# Minibinder mutations against Vps25

The target was vacuolar protein-sorting-associated protein 25 (Vps25) from Diptera.

Target sequence: MTESEFDFPWEYNFPPFFTIQKHAETRKQQFLRWKELILAYAKHKNQAIININDESELFHNNKINRTLDRESREMILNELCNSSNAARVNKNTGTYEIYWLTIEEWSNVIYTYALNSGMTNSVLTFFELLNGDDSKDQEFHQLNEQVFMKALKHLETKGKCEIMEIDGSFGVKFF

Starting binder: MKISKEDLKEIQFAIMIGPSLEELKEFIKERRINFSISEILKLLDREFGFEDMIEKYNDDEDLAEFLKKLIKIIKEE

Structure prediction before any mutation:
Amino acid sequence: MTESEFDFPWEYNFPPFFTIQKHAETRKQQFLRWKELILAYAKHKNQAIININDESELFHNNKINRTLDRESREMILNELCNSSNAARVNKNTGTYEIYWLTIEEWSNVIYTYALNSGMTNSVLTFFELLNGDDSKDQEFHQLNEQVFMKALKHLETKGKCEIMEIDGSFGVKFF
Amino acid sequence: MKISKEDLKEIQFAIMIGPSLEELKEFIKERRINFSISEILKLLDREFGFEDMIEKYNDDEDLAEFLKKLIKIIKEE
């Protein structure tokens, strides 16, 4: 298995991209591209957690020696929260959970799979859904379990599934 | 090889966030565009209107001065 590098967009290598723009319309477009970059990066790494103080390649480009400052990171991450593409997990540490599909979108993808596969009223383990051969082509395959649980809890509040513990493992029954 | 409208929109964005001739030349080089800087500027001016941009973004002094420089380059070619 080959570990693939993330394909950063061209603007990541353009130094002005790392400085908040003065003109509102330009800043809006700049922030849109940063949000898309953050979501794509998290998806590529299958990494649902980003810390605002992260010194990795996401916010720091070594090739051009540019770093997105903390104030800018906070503004962009908060916009992701406003669009339901992130949640602030710990205010004191600056930890955000990233949703490259929103919890609602994840819940819809999972529920559609259950309906299309005729799996209603059957109990399925989290392992079968996340790692089984039948789900291999689904967007939620190998999804972070915390995000998966949140999506199932969303469905459960709508009466579309029931989460249960089976022999020390989690399972779900779709209706 | 033709420049797509999408390429022109990306170049416009680059100009707006970093109004610098050196950065623009580097952007064009990185994208391997087979047009001279003058040809690209003429296409950008036709598509977006540099004078219209100067009026629209009049609160951005750096952008306005850069756009005036680009207009001068086009006229001298």

Every structure and binding outcome described here was predicted computationally, not measured.

## Trial 1: E10W, D59N

In the starting binder, the initial template, Glu10 hydrogen-bonded to target Trp10 and formed a salt bridge with Arg33, while Asp59 grazed target His23. With these mutations, the binder was predicted to bind far worse. No reliable pose emerged, possibly because tryptophan cannot pair with the arginine's charge.

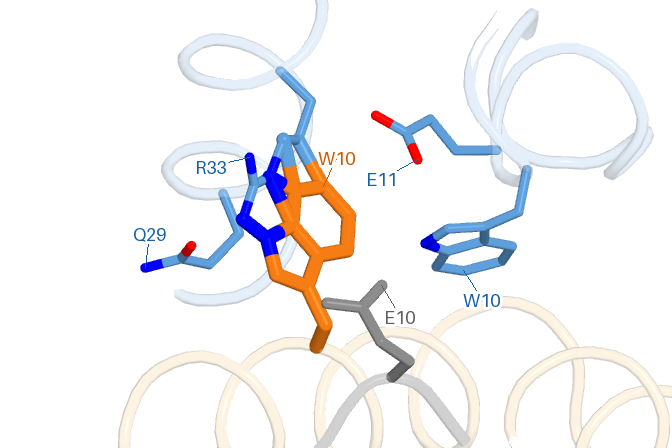
E10W near target Trp10, Glu11, Gln29 and Arg33, with the old side chain gray, the new one orange and target residues blue. Throughout, dashed lines are the polar contacts of just the one model drawn; some don't hold up in repeat predictions, and the text doesn't count them.

## Trial 2: A14D, F27H, R31V

Binder Ala14 rested against target Trp10 and Phe14, Phe27 against Trp10, and Arg31 just reached Trp10. These mutations greatly hindered predicted binding. The binder could not be placed reliably; polar groups at 14 and 27 probably suited this aromatic surface poorly.

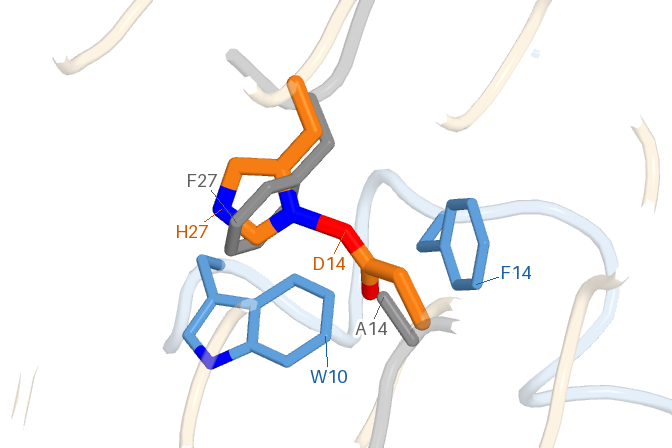
A14D and F27H overlaid on the template pose, near target Trp10 and Phe14.

## Trial 3: I17V, F27S

Binder Ile17 contacted target Phe14, Pro16, Phe17 and Gln21, and Phe27 contacted Trp10. When modeled, the pair appeared to impair binding severely. The pose was uncertain, perhaps because both smaller side chains covered less hydrophobic surface.

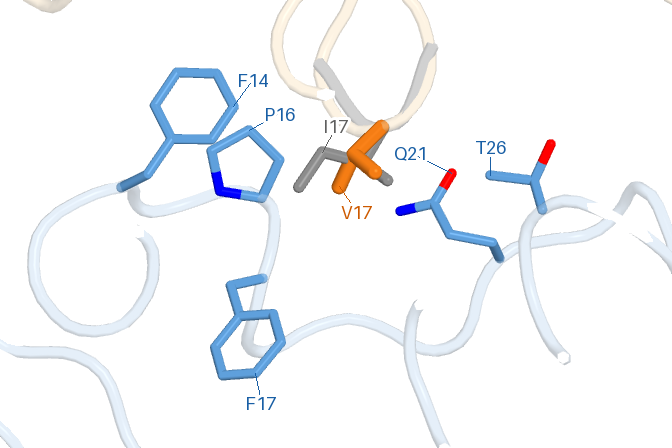
I17V overlaid on the template pose, near target Phe14, Pro16, Phe17, Gln21 and Thr26.

## Trial 4: E10D, Y57T

Binder Glu10, in helix 1, engaged target Trp10 and Arg33 but lay near the like-charged Glu11; loop residue Tyr57 leaned on target His23. The computed call was better, and this variant became the template. Asp10 kept the hydrogen bond and salt bridge without approaching Glu11, plausibly easing repulsion. Thr57 still touched His23, and binder Lys56 gained a backbone hydrogen bond to it, so credit could not be divided.

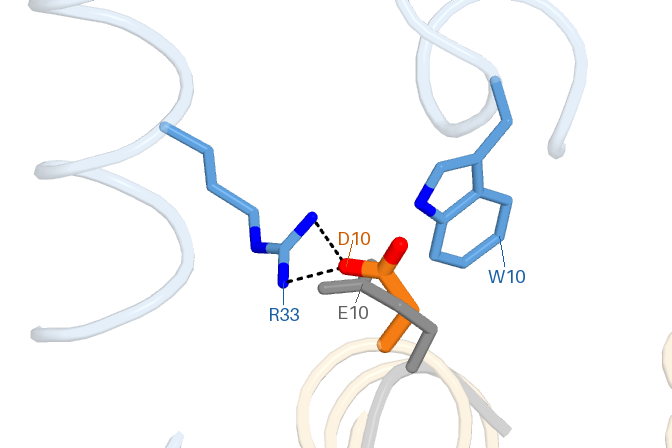
E10D beside target Trp10 and Arg33.

## Trial 5: P19E, E76N

Neither binder Pro19, in a loop, nor Glu76, in helix 5, touched the target consistently. According to the prediction, the mutations made the binder better at holding the target, and both were carried forward. Neither new residue made steady contact, leaving the gain without a direct explanation. Elsewhere, binder Asp59 hydrogen-bonded to the backbone of target Ala24, and Asp60 and Leu63 met His23.

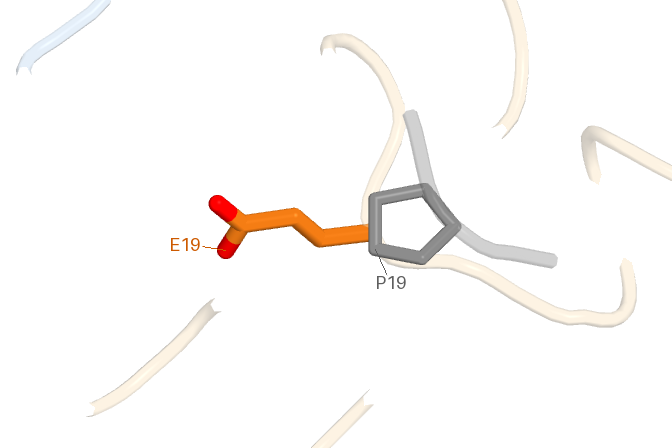
P19E, with no target residue close enough to draw.

## Trial 6: E30Q, K56E, D60Y

Binder Glu30 had no steady partner, Lys56 brushed target His23 and Glu25, and Asp60 lay against Lys22 and His23. The variant was a much weaker predicted hit than the template. Glu56 made a backbone hydrogen bond to His23, but Tyr60 lost Lys22, and Asp59 lost its hydrogen bonds to His23 and Ala24. Disturbing this loop may have been responsible.

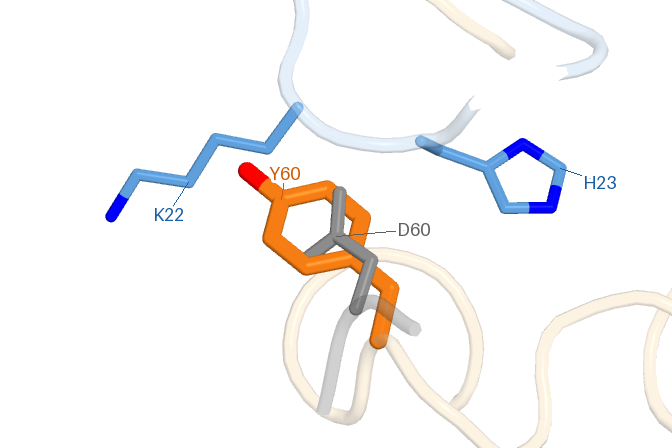
D60Y beside target Lys22 and His23.

## Trial 7: G18A, F27M, T57Y

Binder Gly18 skimmed target Phe14 and Pro16, Phe27 in helix 2 contacted Trp10, and Thr57 only grazed His23. With these mutations, the binder was expected to bind far better, and it became the template. Met27 reached both Trp10 and Phe14, the restored Tyr57 lay against His23 and Glu25, and Ala18 remained peripheral. Binder Glu19 also settled against Pro16. Flexible methionine may have fitted the aromatic pair better, although no mutation was tested alone.

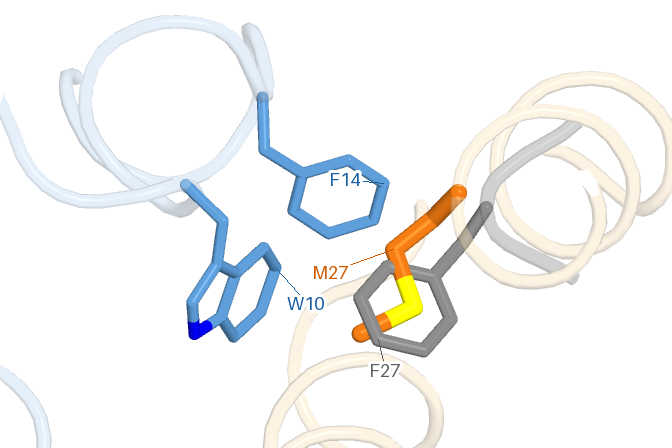
F27M beside target Trp10 and Phe14.

## Trial 8: D10F, A18T

Binder Asp10 bonded to target Trp10 and Arg33, while Ala18 lightly touched Phe14 and Pro16. These mutations strongly hindered predicted binding. No dependable pose was found. As in trial 1, an aromatic residue had replaced the acid at 10, suggesting that the carboxylate mattered.

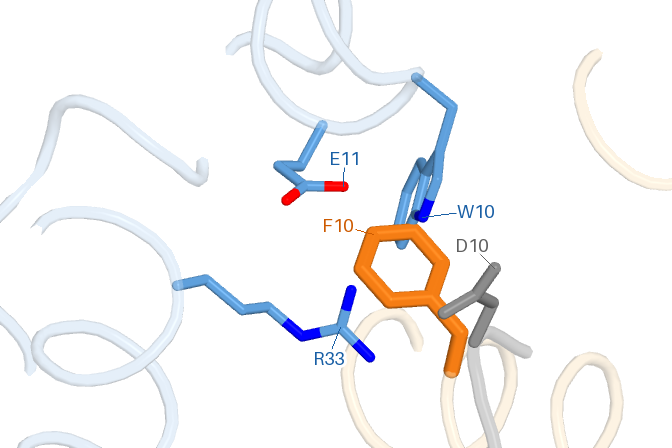
D10F overlaid on the template pose, near target Trp10, Glu11 and Arg33.

## Trial 9: E23N, D60Y

Binder Glu23, in helix 2, lay against target Phe14 and Pro16, and Asp60 brushed His23. The modeled pair appeared to impair binding greatly. The pose shifted, neither new residue held a steady contact, and binder Asp59 lost its hydrogen bond to His23. That loss echoed trial 6, suggesting that Tyr60 unsettled the loop.

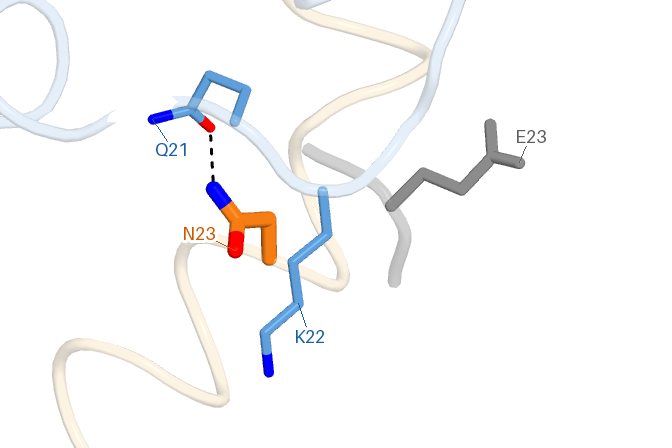
E23N near target Gln21 and Lys22, with the template overlaid on the new pose.

## Trial 10: E23N, E30Q

Binder Glu23 contacted target Phe14 and Pro16, whereas Glu30 had no steady partner. The computed call was worse. Asn23 kept both contacts and Gln30 gained none, so contacts did not explain the decline. Its smaller size than in trial 9 hinted that D60Y had added to the damage there.

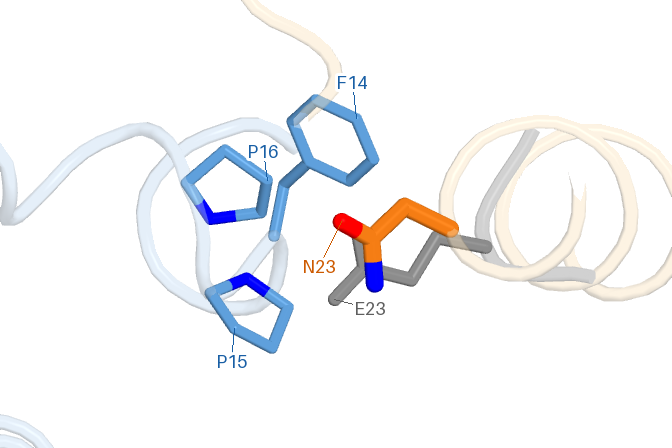
E23N beside target Phe14, Pro15 and Pro16.

## Trial 11: E19N, R31G

Binder Glu19 by now touched target Pro16 and formed a salt bridge with Arg66; Arg31 grazed Trp10. By prediction, the mutations made the binder far worse at holding the target. Its placement was unreliable. Asparagine removed the charge facing Arg66, and glycine may have destabilized helix 2.

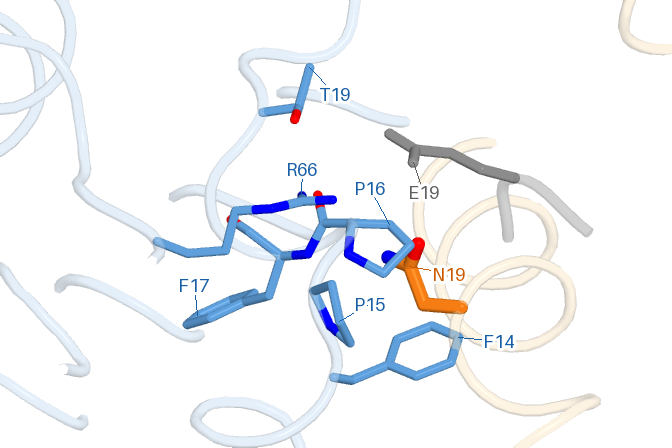
E19N overlaid on the template pose, near target Phe14, Pro15, Pro16, Phe17, Thr19 and Arg66.

## Trial 12: R31L, D60Y

Binder Arg31 and Asp60 made only glancing contact with target Trp10 and His23, respectively. The variant was a far weaker predicted hit than the template. Tyr60 had no steady partner. Leu31 pressed against Trp10, but binder Ala14 and Ile17 lost target Phe14, Ile17 also lost Phe17, and Asp10 approached Glu11. The added contact may have come at the expense of helix 1's fit.

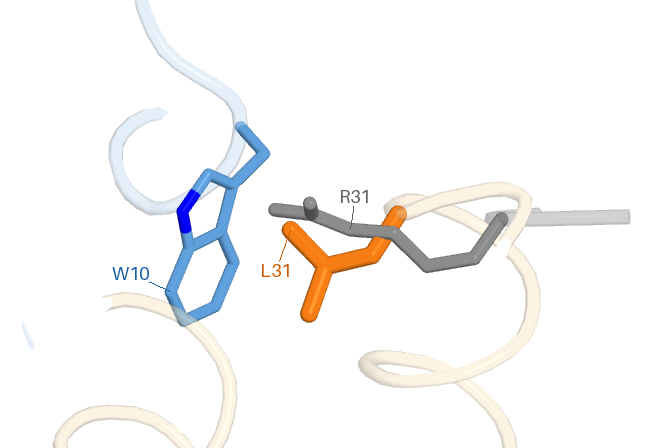
R31L beside target Trp10.

## Trial 13: E23D, R31L

Binder Glu23 rested on target Phe14 and Pro16, with Arg31 at the edge of Trp10. With these mutations, the binder was predicted to bind much worse. Asp23 retained its contacts and Leu31 again met Trp10, but binder Tyr57 and Asp59 lost their hold on His23, which may explain the decline.

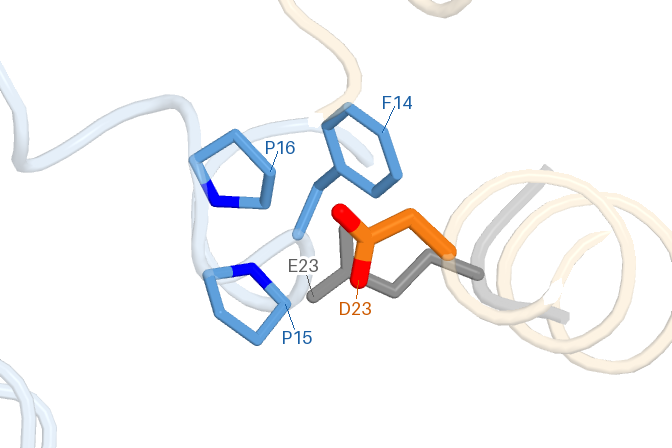
E23D beside target Phe14, Pro15 and Pro16.

## Trial 14: E19A, E23F

Binder Glu19 and Glu23 both touched target Pro16, with Glu19 also reaching Arg66 and Glu23 reaching Phe14. The mutations sharply hindered predicted binding. No trustworthy pose resulted; the lost salt bridge or a poorly fitting ring at 23 could have contributed.

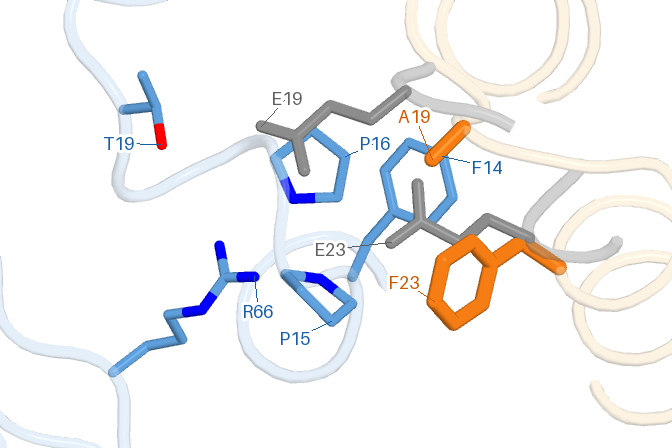
E19A and E23F overlaid on the template pose, near target Phe14, Pro15, Pro16, Thr19 and Arg66.

## Trial 15: E19D, D59P

Binder Glu19 engaged target Pro16 and Arg66, and Asp59 hydrogen-bonded to His23. In the model, the pair appeared to impair binding severely. Asp19 only brushed Pro16 and made no salt bridge, probably being too short. Pro59 lost the hydrogen bond, and a new backbone bond from binder Asn58 to His23 apparently did not compensate.

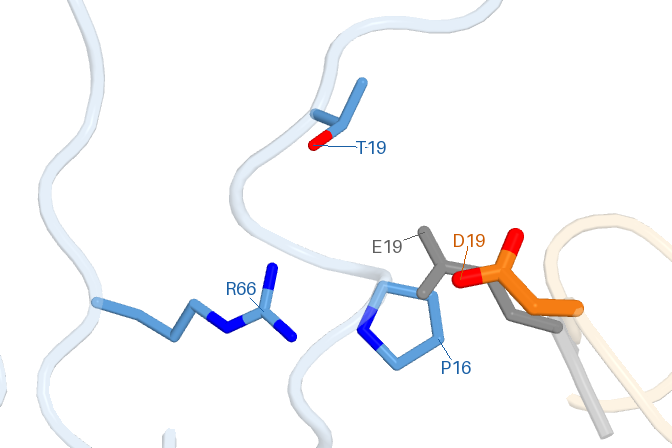
E19D near target Pro16, Thr19 and Arg66.

## Final design

The trial 7 variant was the best overall, carrying E10D, G18A, P19E, F27M and E76N. Its interface was confidently modeled, and its predicted binding was far better than the starting binder's.

Final sequence: MKISKEDLKDIQFAIMIAESLEELKEMIKERRINFSISEILKLLDREFGFEDMIEKYNDDEDLAEFLKKLIKIIKNE

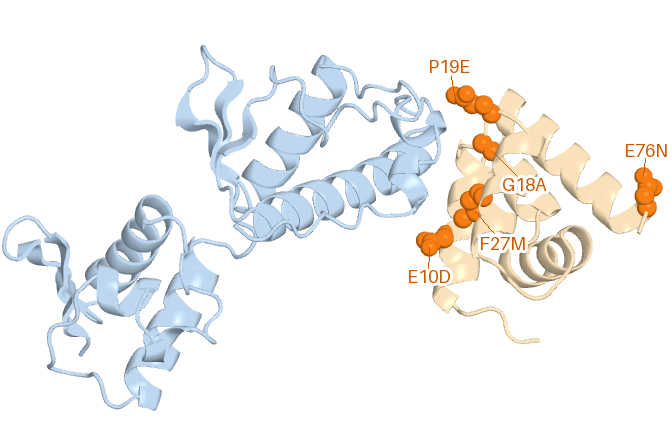
The final complex, with the target pale blue, the binder pale orange and side chains differing from the start as orange spheres.

## What the predictions favored

The predictions favored hydrophobic cover for target Trp10, Phe14, Pro16 and Phe17, supplied by binder Phe13, Ala14, Ile17 and Met27, with Met16 against target Thr26. Around this core, they favored a short acid at binder position 10 for Trp10 and Arg33, glutamate at 19 for Arg66, and glutamate at 23 along Phe14 and Pro16. Binder Tyr57 and Asp59 held target His23 through ring contact and a hydrogen bond.

They disfavored variants with aromatics at binder position 10, aspartate at 14, valine at 17, polar residues at 27, tyrosine at 60, or the tested replacements of Glu19, Glu23, Arg31 and Asp59. Because mutations always came in groups, each single-position preference remained an inference.